# Side-chain replacements in a nanobody against a Rhodococcus DUF2510 protein

The target was a DUF2510 domain-containing protein from Rhodococcus.

Target sequence: MAVPLLLGGAGTIWKVRHDPSSAAAEVERASEAREMEAVRLASQQQRQDAERASRAASVPAIEASIKTMADEHAGKGLIDGSIISVTCSPVSGGSTDDLTESTTVFECFAATQDNGDGTKSGYKYHETMNWTTGKATYGLGAP

Starting nanobody, numbered sequentially along the chain: DVQLVESGGGLVQPGGSLRLSCAASESIDSNYIMAWYRQGPGEQRELVAVIAHFDAASYADSVKGRFTISRDNAKNMVYLLMSNLRPEDTAVYYCNRPSPEPWGQGTQVTVSS

In silico complex, binder last:
Amino acid sequence: MAVPLLLGGAGTIWKVRHDPSSAAAEVERASEAREMEAVRLASQQQRQDAERASRAASVPAIEASIKTMADEHAGKGLIDGSIISVTCSPVSGGSTDDLTESTTVFECFAATQDNGDGTKSGYKYHETMNWTTGKATYGLGAP
Amino acid sequence: DVQLVESGGGLVQPGGSLRLSCAASESIDSNYIMAWYRQGPGEQRELVAVIAHFDAASYADSVKGRFTISRDNAKNMVYLLMSNLRPEDTAVYYCNRPSPEPWGQGTQVTVSS
């Protein structure tokens, strides 16, 4: 049975009488709620890890797409040489791991010559990937 | 939002081939990056293949040389051609963007002797 408790400066304070069997039910409900929340959080973490992995695994495809474009440009004489490699990295301050960012801006380097001293010559390309829509924009030149 | 519906799954013997299809509800073009994922029994969903602009593709190591991603933008379709299938390729296959939520129903592929 419950004894009413009124909380407030001017009001009567009513105390709820707590049945011991009702207390056990409250503890059980609280424990079940904690277990459900833990499952929800673990599931959310798994989805976030999978999304980070998916974004990172897309980078080789982005590099290949820039190489295809750069190969076409070289064949048309818009740039000199043949493309030996393409490497894309997020610009300063960007990341494929930060899921709060809906986009990642990549700077890509399409190498045409290995200089033999640890450096390469080539052309800059850019790509902006919108992870929410799956749409990208890209071109020759820095972003 | 683009709606994506997977189809073409089924039961196939080891060493067999199967082509999965992904129908898009609206026009997709070469600027869209699309992917195939799979989830085996009791496993996490994993990326299998990505197709980027100019049809450039990337693959998970476990499927390189056996699977081919492609698309037909005129038909709003993305495909996954799977060859030399093995029992470990058994999974529900999903088509989506590289950061995909929500997921569709997927299409079941079962590789069994």

All structures were predicted, and each reported effect reflects a model's interface score rather than a measurement.

## CDR1 and CDR2

The first variant combined Y32T and I33F in CDR1 with F54W in CDR2, and it ranked better than the starting design. Phe33 kept the backbone hydrogen bond to target Gly134 and the packing against target Ile62 and Met129, and also reached target Ala61 and Ala136. The larger ring probably filled this hydrophobic patch between helix and strands more fully. Thr32 hydrogen-bonded to target Lys135, against which Tyr32 had packed, and binder Asp29 gained a salt bridge to the same lysine. Trp54 retained only target Thr68 among the partners of Phe54. All three replacements were carried forward, their separate contributions unresolved.

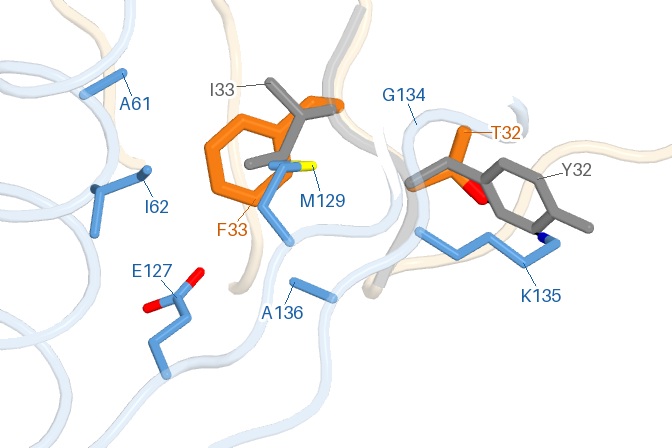
I33F and Y32T beside target Ile62, Met129 and Lys135, with old side chains in gray, new ones in orange and target residues in blue. Here and below, any dashes link polar atoms that lie close in one sampled model; the text goes by what most predictions agree on, which may be fewer bonds.

A52G, A56I and R97Q together ranked far worse than the best design so far and gave no reliable pose. Binder Ala52 had lain near target Ala61 and Ser65, Ala56 had rested against target Ala64 and Ser65, and Arg97 in CDR3 had hydrogen-bonded to the backbone of target Thr133. A branched side chain at position 56 may have crowded the helix, but the variant did not isolate this.

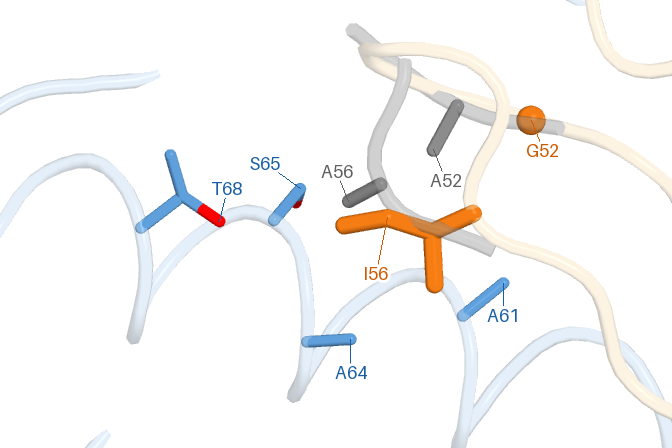
A56I and A52G near target Ala61, Ala64, Ser65 and Thr68.

The combination of T32A, A56F and S58L was predicted to be severely damaging, and the binder again could not be placed with confidence. Alanine lacked the hydroxyl that Thr32 had offered to target Lys135. Binder Ala56 and Ser58 had both sat close against the helix, the latter at target Pro60 and Ala61, where there was probably little room for larger groups.

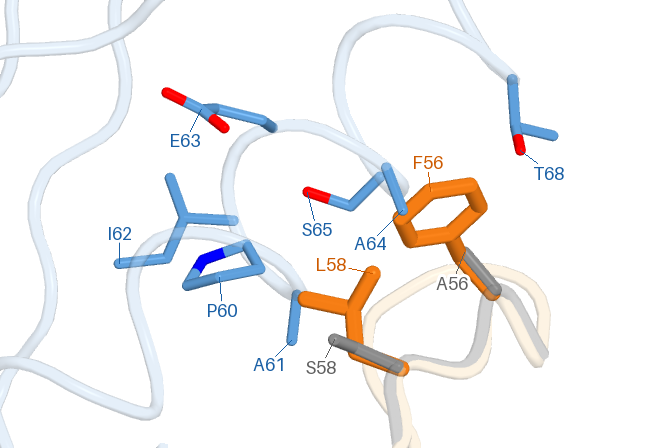
A56F and S58L along the target helix from Pro60 to Thr68, with the variant laid onto the earlier design's pose.

With W54L, A56Y and S99E, predicted binding was much weaker, and the arrangement of the complex was uncertain. Trp54 had touched target Thr68, while Ser99 in CDR3 had hydrogen-bonded to target Glu51 and packed against target Trp131. Repulsion between the new glutamate and Glu51 was one possible cause, and the bulk of Tyr56 was another.

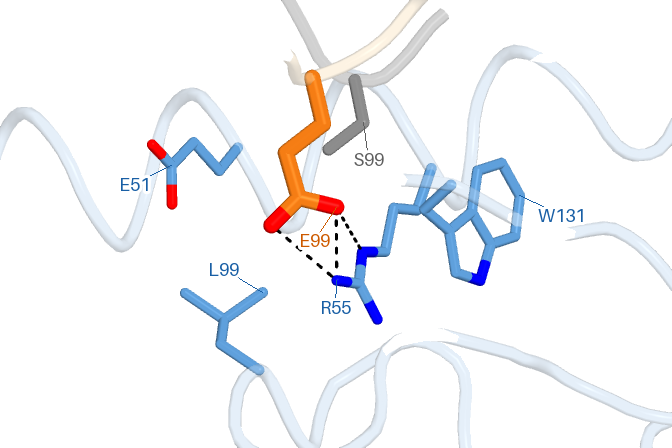
S99E near target Glu51, Arg55 and Trp131.

## CDR3 and the neighboring loops

A variant carrying D29K, A56S and P98S was inferior by the score. Reversing the charge at binder position 29 removed the salt bridge to target Lys135, and the hydrogen bonds from Thr32 to that lysine and from Asn31 to target Tyr138 also disappeared. Pro98 had packed against target Trp131 and hydrogen-bonded through its backbone to target Ser54, whereas Ser98 only grazed the surface. Ser56 kept the helix contacts of alanine and added a hydrogen bond to target Thr68, which apparently did not offset the losses.

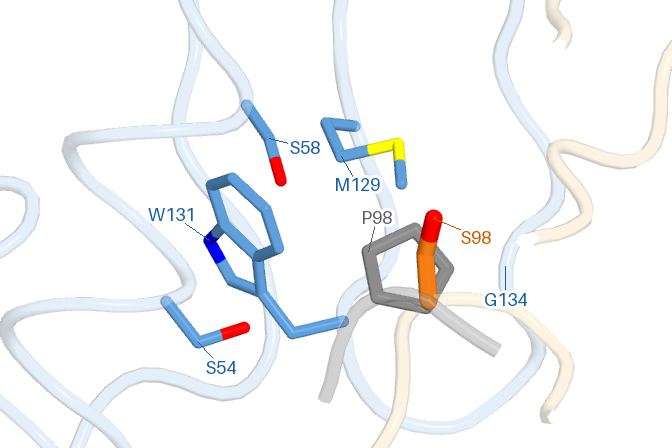
P98S among target Ser54, Ser58, Met129 and Trp131.

N31D, R97Y and P98L were jointly predicted to be advantageous, and this variant became the best design so far. Asp31 preserved the hydrogen bonds of Asn31 to the backbone of target Ala136 and to target Tyr138. Tyr97 lost the hydrogen bond to target Thr133 and made only marginal contact. Leu98 exchanged the contacts of proline for packing against target Ser58, which framework Leu47 now also touched, while binder Ser99 lost its hold on target Glu51 and Trp131. Added packing on the helix may have outweighed these losses, although no single replacement could be credited.

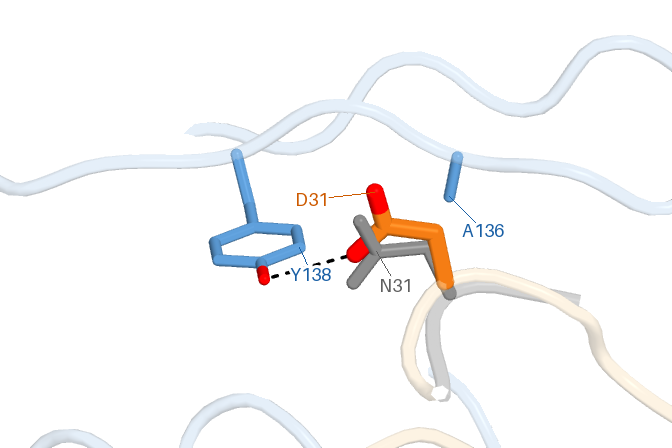
N31D beside target Ala136 and Tyr138.

Introducing S58R, L98T and S99G into that design made it rank far worse. Binder Arg58 still lay against target Pro60 and Ala61 and reached Ala64, but lacked the hydrogen bond that serine had made to the Ala61 backbone. Thr98 sat only loosely on the surface, and target Ser58 lost its packing with both this position and binder Leu47. Gly99, like the serine before it, made little contact, though it may have made CDR3 more flexible.

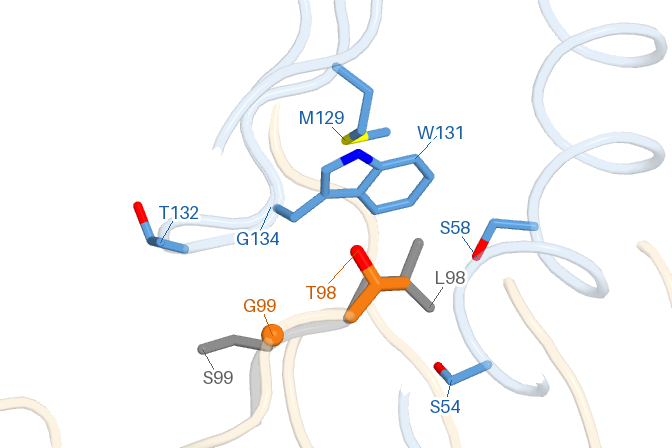
L98T and S99G near target Ser54, Ser58, Met129, Trp131 and Thr132.

The single replacement F33L weakened predicted binding. Leucine kept the backbone hydrogen bond to target Gly134 and the contact with target Met129, but no longer packed against Ala61 or Ile62 on the target helix. New packing by binder Asp31, Ala52 and Leu98 did not compensate. This suggested that position 33 needed the reach of the phenyl ring as well as its hydrophobicity.

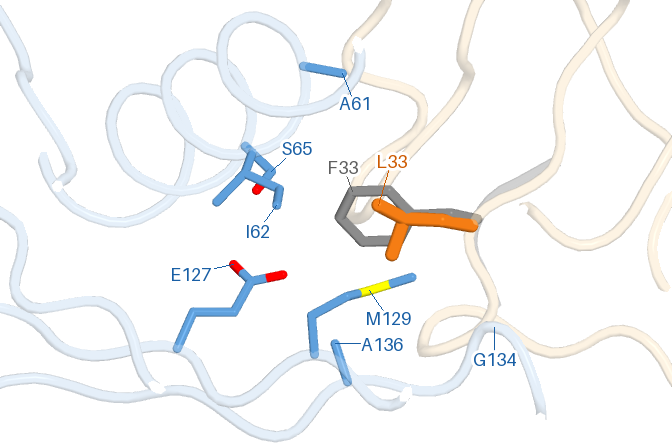
F33L among target Ala61, Ile62, Met129 and Gly134.

D31G, H53P and W54F were predicted to be tolerated as a set, ranking about level with the best design so far, and were not carried forward. Gly31 kept the backbone hydrogen bond to target Ala136, which requires no side chain, but lost the one to target Tyr138. Pro53 stayed against target Ser65 and Tyr138 without the histidine's hydrogen bond to target Glu127, and Phe54 added target Met69 to the contacts of tryptophan. Binder Leu47 and Leu98 also stopped packing against target Ser58. Either the lost contacts mattered little or the gains balanced them.

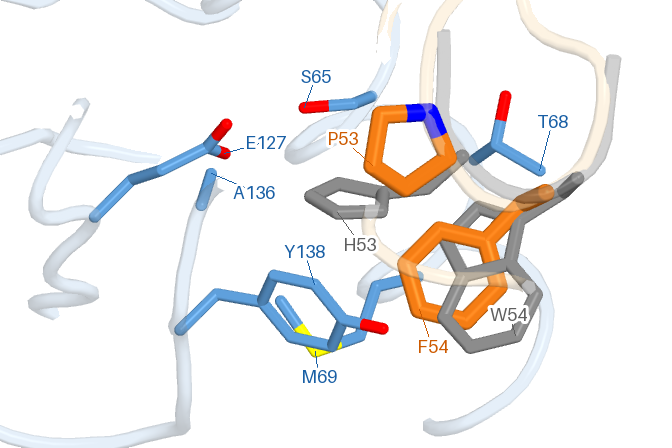
W54F and H53P near target Ser65, Thr68, Met69, Glu127 and Tyr138.

On its own, L98D ranked worse. Asp98 lay against target Trp131 instead of target Ser58, and binder Leu47 also lost contact with that serine. A likely cost was the partial removal of a carboxylate from water with no salt bridge or hydrogen bond in return.

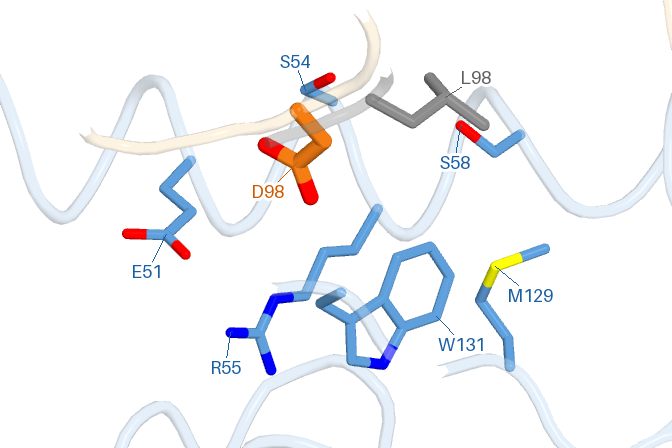
L98D among target Glu51, Ser54, Ser58, Met129 and Trp131.

Y97N, at the adjacent position, was superior by the score and was carried forward. Tyrosine had only brushed target Thr133 and Gly134, whereas asparagine hydrogen-bonded to the Thr133 backbone, as arginine had done earlier. A compact polar side chain appeared to suit this target loop better than an aromatic ring. Elsewhere, framework Tyr37 gained packing against target Ser54, and binder Thr32 lost its hydrogen bond to target Lys135.

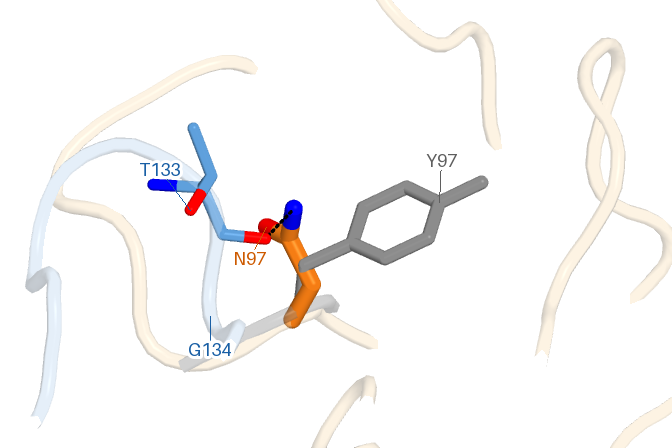
Y97N beside target Thr133 and Gly134.

## The target helix and adjoining strands

H53I left the ranking essentially unchanged, and histidine was retained. Isoleucine maintained the packing against target Ser65 and Tyr138 but gave up the contact with target Ala136 and the hydrogen bond to target Glu127. Together with the earlier Pro53 variant, this implied that the hydrogen bond was dispensable.

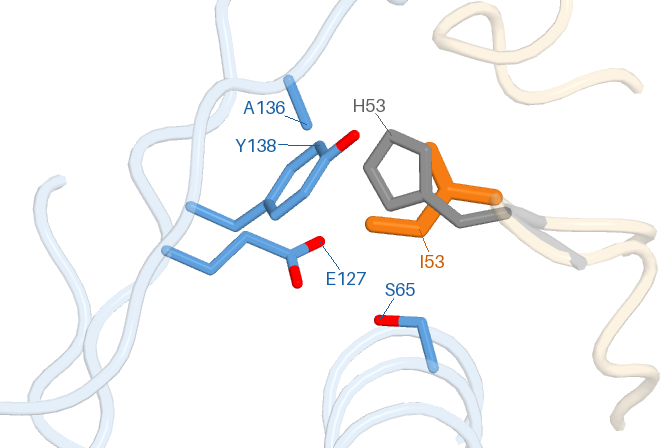
H53I among target Ser65, Glu127, Ala136 and Tyr138.

Predicted binding was far weaker with A56L alone. Leucine touched target Ser65 and Thr68 in place of Ala64 and Ser65. Binder Ser58 lost its packing against target Pro60, and binder Leu98 its packing against target Ser58, although Asn97 gained a backbone hydrogen bond to target Gly134. The extra bulk probably disturbed the seating of the binder on the helix, consistent with the earlier variants that contained isoleucine, phenylalanine or tyrosine here.

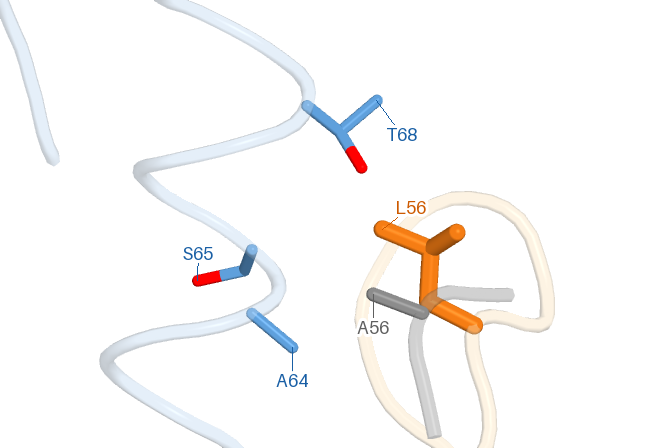
A56L beside target Ala64, Ser65 and Thr68.

The variant with F33I, L98F and S99F was markedly inferior to the best design so far. Ile33, like Leu33 before it, kept target Met129 and Gly134 but lost target Ala61 and Ile62. The new CDR3 rings added contacts, Phe98 with target Ser54 and Phe99 with target Thr133. However, binder Asn97 lost its hydrogen bond and Pro100 its packing against target Glu51. Underfilling at position 33 and crowding in CDR3 may both have contributed.

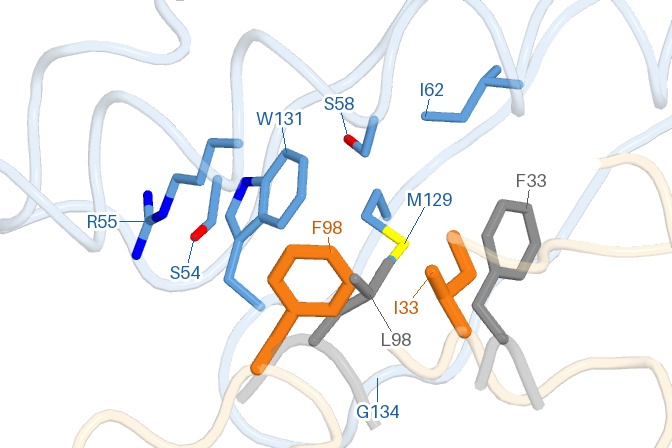
F33I and L98F near target Ser54, Ser58, Ile62, Met129 and Trp131.

T32E was predicted to be highly damaging. Thr32 had made only light contact with target Thr133, Gly134 and Lys135, so a glutamate might have been expected to pair with the lysine. Instead, the binder was modelled in a different pose, with Glu32 close to the like charge of target Glu51. That pairing was presumably unfavorable, but the contacts did not explain why the pose changed.

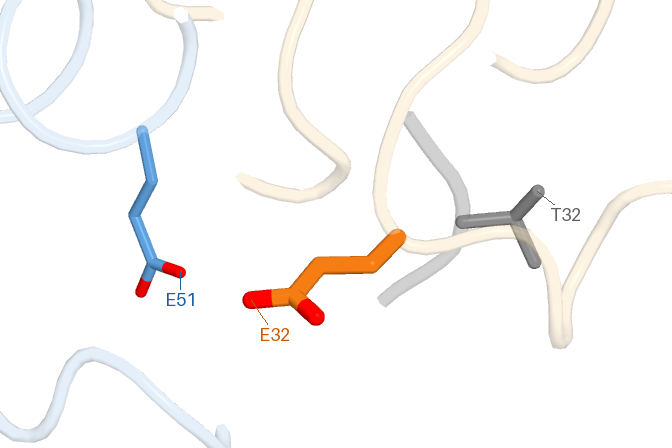
T32E near target Glu51, with the old binder laid onto the new pose.

Removing a CDR2 side chain through S58G also ranked far worse, and no dependable complex was predicted. Binder Ser58 had rested against target Pro60 and Ala61. Glycine offered less surface for this contact and may have loosened the local backbone. Since the variants containing leucine or arginine here had also fared poorly, the site seemed to favor a side chain of about serine's size.

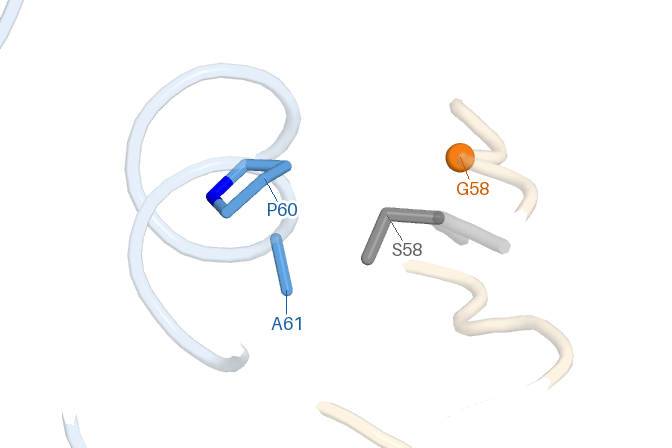
S58G beside target Pro60 and Ala61.

Combining T32V, F33Y and S58D gave much weaker predicted binding. Tyr33 formed hydrogen bonds to target Ser65 and Glu127, and Val32 packed against target Ala136 and Tyr138. However, the backbone hydrogen bonds from binder positions 31 and 33 to target Ala136 and Gly134 were lost, and Asp31 replaced Asp29 as the salt-bridge partner of target Lys135. Binder Asp58 kept target Ala61 but lost Pro60. Accommodating the tyrosine hydroxyl may have displaced CDR1 from its pairing with the strand, though the three replacements were not tested separately.

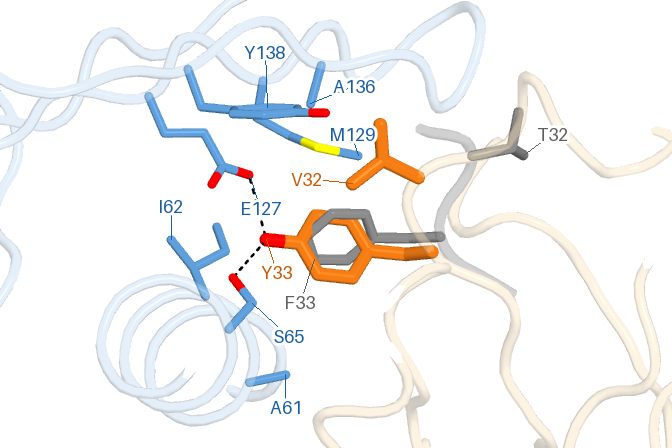
F33Y and T32V among target Ile62, Ser65, Glu127, Met129, Ala136 and Tyr138.

## The whole interface

The best design overall was the one obtained with Y97N. It differed from the start by N31D, Y32T, I33F, F54W, R97N and P98L, ranked far better than the start, and had a confidently predicted interface.

Final sequence: DVQLVESGGGLVQPGGSLRLSCAASESIDSDTFMAWYRQGPGEQRELVAVIAHWDAASYADSVKGRFTISRDNAKNMVYLLMSNLRPEDTAVYYCNNLSPEPWGQGTQVTVSS

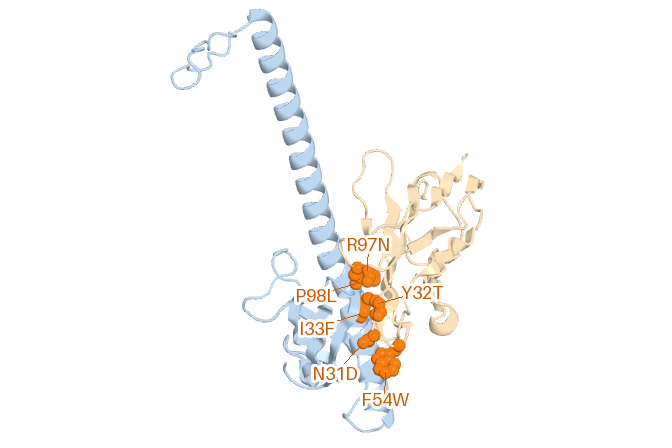
The whole final complex, with the target in pale blue, the binder in pale orange and the side chains that differ from the start as orange spheres.

The predictions favored a binder that bridged the target's helix and strands through CDR1. Phenylalanine was preferred at position 33, where it spanned target Ala61, Ile62 and Met129. It was accompanied by backbone hydrogen bonds from positions 31 and 33 to target Ala136 and Gly134, and by an acidic residue at position 29 facing target Lys135. Along the helix, the predictions favored small side chains, alanine at binder position 56 and serine at 58, with further packing from binder Tyr37, Leu47 and Val50. In CDR3 they favored a compact hydrogen-bonding residue at 97 and leucine at 98. Positions 53 and 54 were more permissive: histidine or isoleucine served at 53, and either tryptophan or phenylalanine appeared at 54 in well-ranked variants.

The clearest features to avoid, each isolated by a single replacement, were bulk at binder position 56, glycine at 58, glutamate at 32, aspartate at 98 and a smaller aliphatic residue at 33. New side-chain contacts were not sufficient in themselves, since variants that gained them while losing the CDR1 backbone pairing or the close fit of CDR2 against the helix were predicted to bind much more weakly.